Substitutions in a minibinder against Nudix hydrolase 9

The target was the Nudix hydrolase domain of Arabidopsis thaliana Nudix hydrolase 9.

Target sequence: SSPLGNGAVIETSDKKIIVLRRSNNVGEFPGHYVFPGGHPEPTAVGIDYHQLENNVQTGEVLNKKVTQEMFDSIICEVVEETGIPASSLSSPLFIGISRRELNVRPAMFFYLKCSHHSDDIQRLYSSAEDGFESTQLHTVSLDELKMMTSRMPGCHHGGFALYELMLQ

Starting binder: ELEEALDGLEVEEQEVKDADDDDDDDDDDDRFEVYRARLKDGEKVSIVDVLKKVLALMRKQAAENGDTKPVDNFKRFFKEALEYFVDR

Co-folded model of the target and the binder:
């Protein structure tokens, strides 16, 4: 599995935030709210072992490929989990890193705008690959989201904190 | 020190706000830290450089409080992450 997590804070055209609610029947964090995202998998990055092995100073090439993969992956995760087409999403803005104290795994958080109104998001979600009854999509105001933070896993609560910092 | 792709990371520690009243193992999982990214217009993000800056900030905290365990764990995790992408 990928050692890096990611998450997306997505604003709809009417300034609502997209969150997903985990099923009450899952084993970990049932009924908790999370941002879209996951653990990106390198798919077709094409990292060349010979290039890396032969040139210790080419860490810049690897850095650029890893960076591109993170930005591409968050778009893919959002599309898969919400049904929002990639063409309706802005370029992601990297807003920071959240890590849980215990496992120290960093999660990269991104801010995106979506061109769809919150009223349309449920329709898009019903056709999403992961849009089944066991996971619910909500579009919420900032005030509503603030009330939900006690039911977010720590890394996602950190994502909300980063979003609040971005707004300042 | 020179700024590369990122202009400043800020460390903010957030309190655990889980409403669970249990008395054991899951409380540590709810604590988190955030590292805010502030990018100048037109700067490109370098994820590896971001992780290096996070590590540098964690080392400063360890020097101040004498607790190196979080630094050691993050360094191991960071190394594993780089190896994962190289191997793929």
């Amino acid at each position: 599995s990928s050692p890096l997590g990611n998450g997306a804070v997505i604003e709809t055209s009417d300034k609502k935030i997209i969150v997903l609610r985990r099923s009450n029947n899952v084993g970990e964090f049932p009924g908790h709210y999370v941002f879209p995202g996951g653990h990106p998998e390198p798919t077709a990055v094409g990292i060349d072992y010979h290039q890396l092995e032969n040139n210790v100073q080419t860490g810049e090439v690897l850095n650029k490929k890893v960076t591109q993969e993170m930005f591409d992956s968050i778009i893919c995760e959002v599309v898969e989990e919400t049904g929002i087409p990639a063409s309706s999403l802005s370029s992601p803005l990297f807003i920071g890193i959240s890590r849980r104290e215990l496992n120290v795994r960093p999660a990269m958080f991104f801010y995106l705008k979506c061109s769809h109104h919150s009223d349309d998001i449920q329709r898009l979600y019903s056709s999403a690959e992961d849009g089944f009854e066991s996971t619910q999509l909500h579009t919420v105001s900032l005030d509503e989201l603030k009330m939900m933070t006690s039911r977010m896993p720590g890394c996602h609560h950190g994502g909300f904190a980063l979003y609040e910092l971005m707004l300042q | 020190e020179l700024e590369e792709a990122l202009d400043g990371l800020e460390v903010e520690e957030q309190e655990v706000k889980d409403a669970d009243d249990d008395d054991d193992d899951d409380d540590d999982d709810d604590r988190f830290e955030v590292y805010r990214a502030r990018l100048k217009d037109g700067e490109k993000v370098s994820i590896v450089d971001v992780l290096k800056k996070v590590l540098a900030l964690m080392r400063k905290q360890a020097a101040e409080n004498g607790d190196t365990k979080p630094v050691d764990n993050f360094k191991r995790f960071f190394k594993e992450a780089l190896e994962y992408f190289v191997d793929r």

Every structure and binding outcome here was computed, with no measured affinity behind it.

1. The first mutant made R31D and F32N in the starting binder, our initial template. Loop residue R31 had paired backbones with target E101, while strand residue F32 lay against target G154, H157 and G158. The pair was predicted to be neutral and was dropped. N32 hydrogen-bonded to target S98 and the G154 backbone, but D31 brought a negative charge near E101, so the effects may have cancelled.

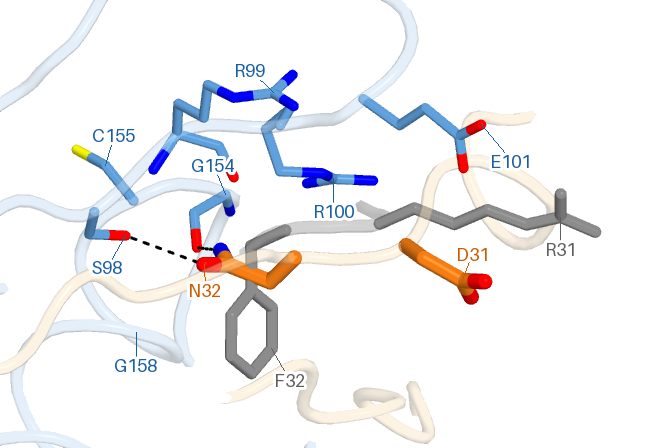
R31D and F32N near target S98, R100, E101 and G154, with old side chains gray, new ones orange and target residues blue. In every panel, a dashed line is a polar contact in that particular model; the description keeps to bonds found in a majority of the models.

2. E33V replaced a strand glutamate that held target R99 through both a backbone hydrogen bond and a salt bridge. Predicted affinity rose, and this mutant became the template. Valine gave up the salt bridge but kept the backbone bond and the packing. Its branched side chain favors strands and may have steadied the pairing between the two proteins.

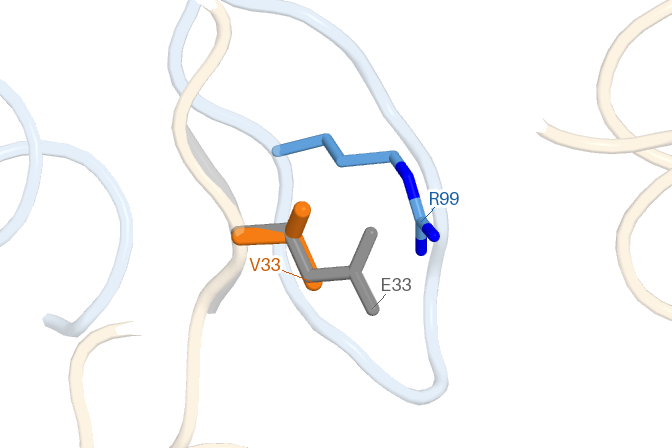
E33V beside target R99.

3. In the binder's second helix, E80K reversed the charge of a residue that only grazed target P3. Predicted binding was essentially unchanged, and the template stayed. Lysine made equally little contact, probably leaving either charge without a partner.

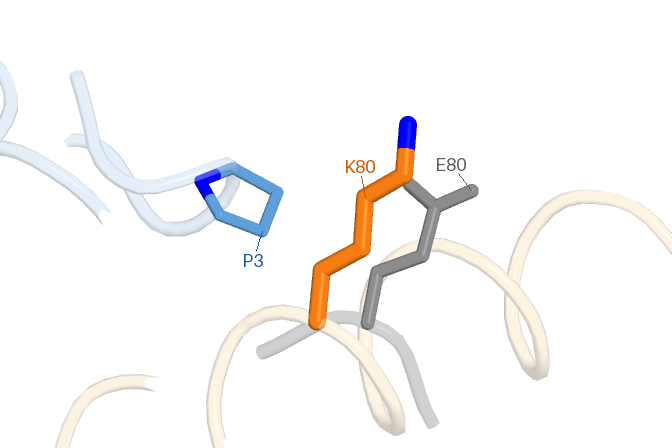
E80K beside target P3.

4. E15L altered a first-strand position with no consistent target contact. The substitution was predicted to be neutral and was not kept. Leucine just reached target E101, an acidic neighbor unlikely to reward a hydrophobic side chain.

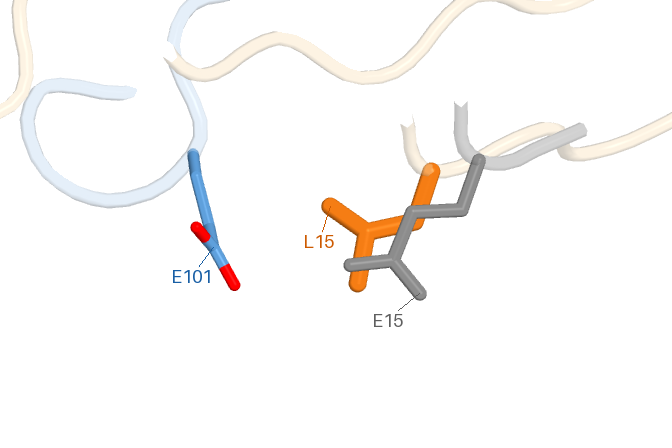
E15L near target E101.

5. S46L and K79Y came together. Loop residue S46 had hydrogen-bonded to target N63, and K79, in the second helix, had brushed target Y49. There was no predicted gain or loss, so the template stood. Leucine rested on target K64, and tyrosine on Y49 and E53. The added packing may only have offset the lost hydrogen bond.

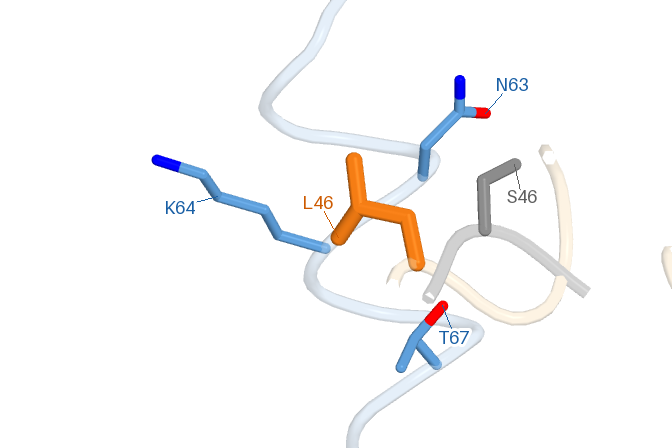
S46L with target N63, K64 and T67.

6. V45I and V86I enlarged two binder valines, one in a loop against target F94, the other in the second helix against target I47, Y49 and L62. Predicted affinity held level, and neither was retained. Binder I45 added target F71, while I86 lost target I47, suggesting that the extra bulk merely redistributed contacts.

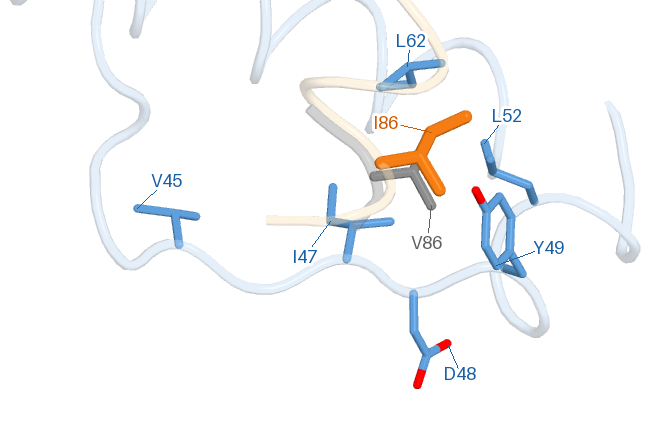
V86I among target I47, Y49, L52 and L62.

7. Y35L replaced a strand tyrosine that paired backbones with target I97, lay across I97 and R99, and hydrogen-bonded to R99. This was predicted to weaken binding greatly, and the template kept tyrosine. Of those interactions, leucine preserved only the backbone bond. Strand pairing alone was apparently insufficient without a side chain that could span both target residues.

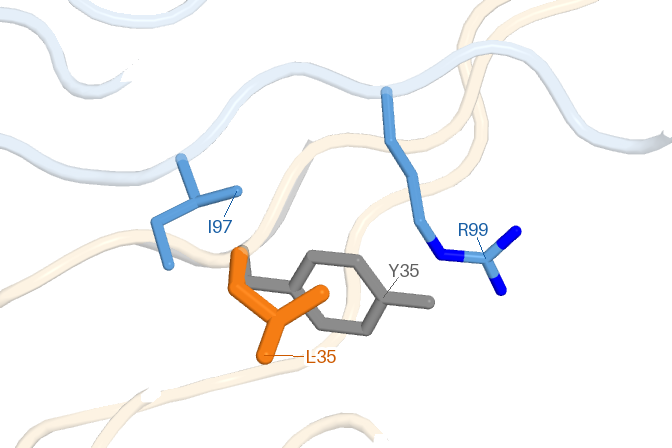
Y35L beside target I97 and R99.

8. D30E and Y35F changed a loop aspartate with no stable target contact and that same tyrosine over target I97 and R99. The mutant was predicted to be deleterious and was discarded. E30 skimmed target M152 and G154. F35 kept the packing but lost the hydrogen bond to R99. Alongside the larger loss with leucine, this suggested that both ring and hydroxyl mattered, although D30E could have contributed.

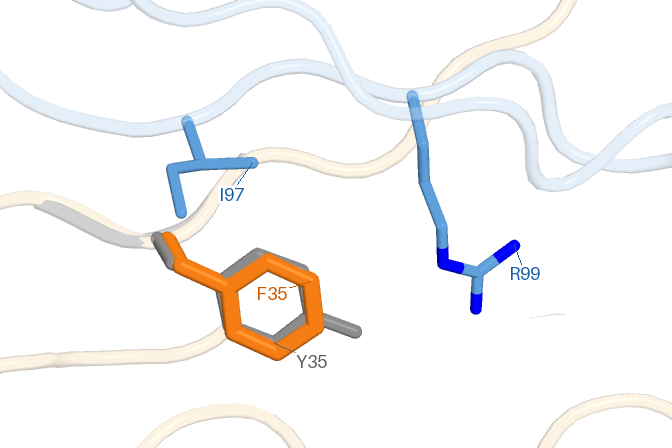
Y35F beside target I97 and R99.

9. F32N was next paired with N73R. F32 had covered target G154, H157, G158 and A161, while N73, in the second helix, scarcely reached target V104. The result was a predicted gain, and both entered the template. N32 hydrogen-bonded to target S98, R100 and the G154 backbone. R73 lay along target V104 and bonded to the L102 backbone. Both plausibly helped by satisfying polar groups, but neither was tested alone.

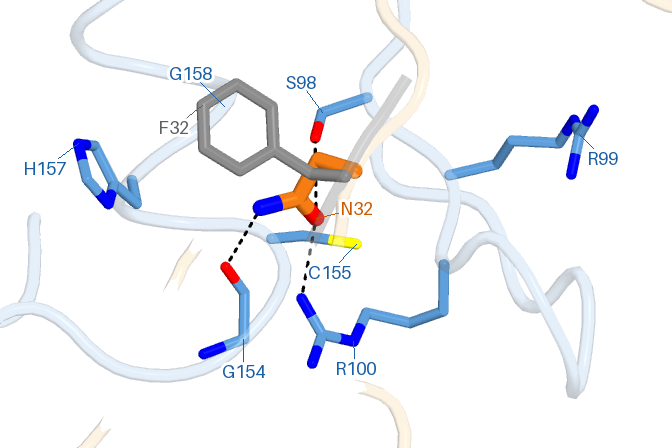
F32N among target S98, R100, G154 and G158.

10. V16H and V33D replaced a loop valine touching target H157 and the strand valine against target R99 and E101. Predicted affinity fell sharply, so both valines stayed. H16 still touched H157. D33 formed a salt bridge with R99 but sat near the like-charged E101, and binder D29 lost its hydrogen bonds to the target's 101–103 backbone. Repulsion and aspartate's poor fit to strands would agree with the earlier preference for valine over glutamate, though histidine might have shared the blame.

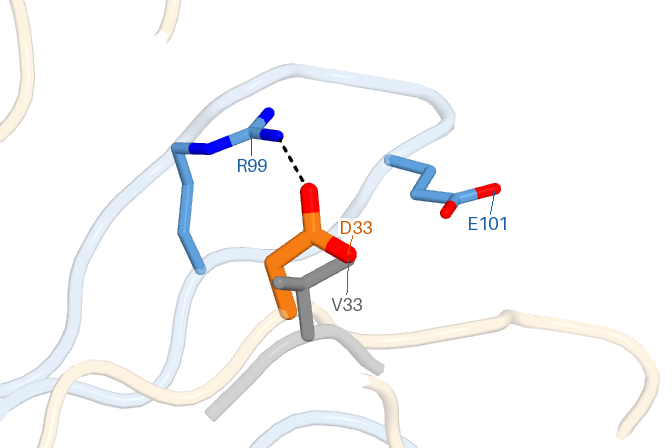
V33D near target R99 and E101.

11. K44Q and V86A changed a loop lysine at the edge of target Q68 and the helical valine against target I47, D48, Y49 and L62. Together they were predicted to strengthen binding, giving a new template. Q44 settled on target F71, while A86 only brushed target L52, L62, K65 and V66. The binder also shifted, bringing its Q14 onto target L165 and its V16 onto target A161. The smaller alanine may have allowed this reseating, but the two contributions could not be separated.

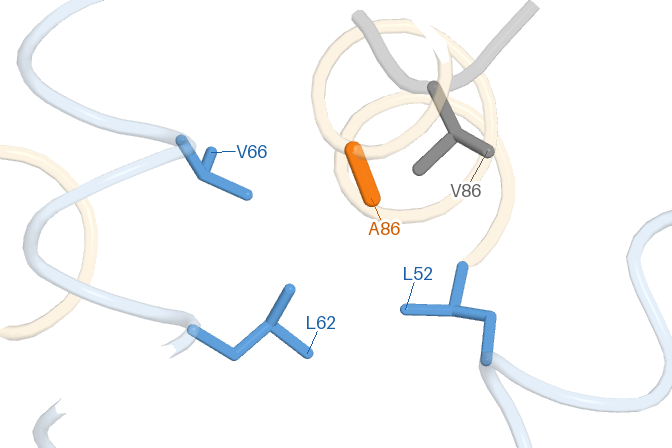
V86A near target L52, L62 and V66, with the old binder overlaid on the new pose.

12. S46N revisited the loop serine, which now made only glancing contact with target T67. It was predicted to be neutral and was left out. Asparagine hydrogen-bonded to T67, but binder N32 lost its bond to target S98, perhaps an even trade.

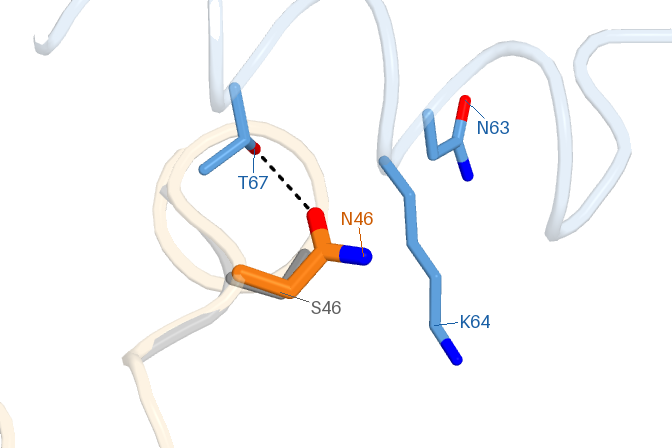
S46N with target N63, K64 and T67.

13. R73I and Y84K both lay in the second helix. R73 had engaged target V104 and the L102 backbone. Y84 had covered target P40, E41 and P42 and bonded to the E41 backbone. A predicted loss followed, leaving the template intact. I73 kept V104 but lost the hydrogen bond, and K84 made no lasting target contact. Either could explain the decline, and lysine was apparently no substitute for a ring against prolines, even with a glutamate nearby.

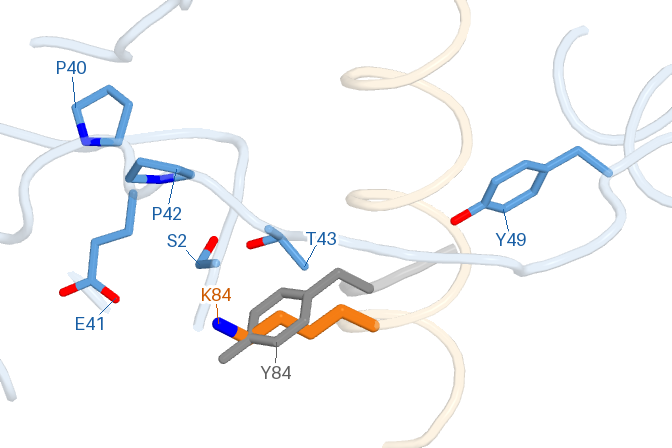
Y84K near target P40, E41 and P42.

14. D49T altered a first-helix aspartate that hardly touched target N63. Predicted affinity fell, and aspartate was retained. Threonine had no persistent target contact, and packing changed nearby, with binder Q44 and I47 leaving target F71. The contacts at position 49 did not explain the loss. Possibly threonine suited the helix less well.

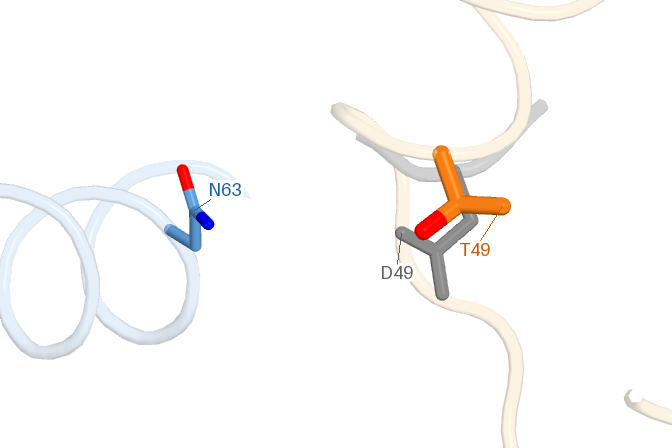
D49T near target N63.

15. F77A removed a second-helix ring that rested on target P3, V104, R105 and P106. Predicted binding stayed about level, and the template was unchanged. Alanine held only P106, while binder F74 picked up V104. That neighbor may have compensated for the missing ring.

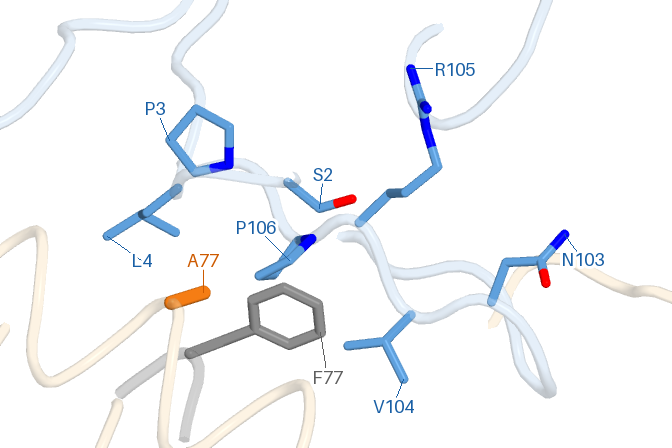
F77A among target P3, V104, R105 and P106.

16. F77A was then combined with A81T, removing the same ring and enlarging a helical alanine that touched target L4. The combination was predicted to be neutral and was not adopted. A77 again kept P106, while T81 touched target P3 and hydrogen-bonded to the L4 backbone. Judging from F77A alone, these new contacts added little.

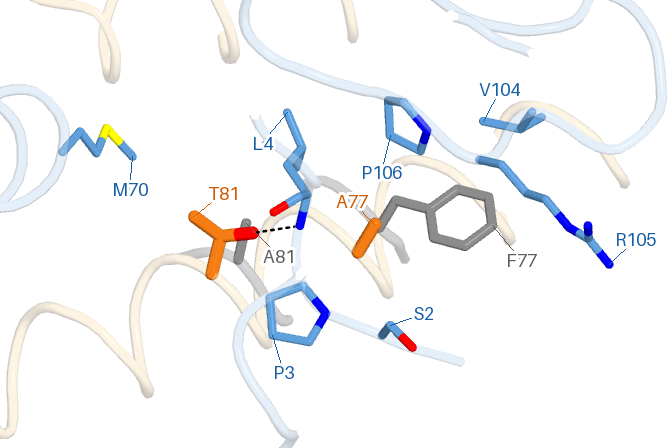
F77A and A81T near target P3, L4, V104 and P106.

The best design was mutant 11, carrying F32N, E33V, K44Q, N73R and V86A. It was predicted to bind far better than the starting binder, with a confidently modelled interface.

Final binder: ELEEALDGLEVEEQEVKDADDDDDDDDDDDRNVVYRARLKDGEQVSIVDVLKKVLALMRKQAAENGDTKPVDRFKRFFKEALEYFADR

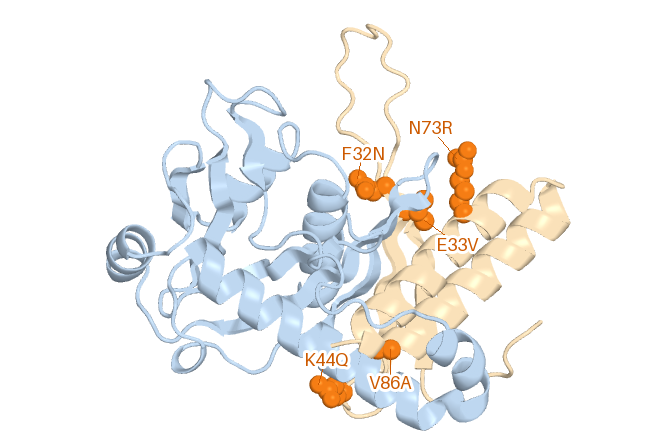
The final complex, with the target pale blue, the binder pale orange and side chains that differ from the start as orange spheres.

Overall, the predictions favored a binder strand paired with the target backbone at I97, R99 and E101. The clearest side-chain preferences were tyrosine at binder position 35, offering a ring and a hydroxyl to target R99, and valine at 33. Asparagine at 32 with arginine at 73 supplied hydrogen bonds, and glutamine at 44 with a small residue at 86 accompanied a better seating, each favored only as a pair.

In the model, binder I47 and F85 provided hydrophobic packing around target M70 and M108, and binder V34 met target L162, though none was varied. Binder Y84 covered target P40 and P42.

The predictions argued against replacing binder Y35 or putting threonine at 49 and, less cleanly, against aspartate at 33 or giving up R73 and Y84. Binder positions 15, 46, 77 and 80 tolerated the changes tried, and an extra hydrogen bond or salt bridge did not by itself ensure a predicted gain.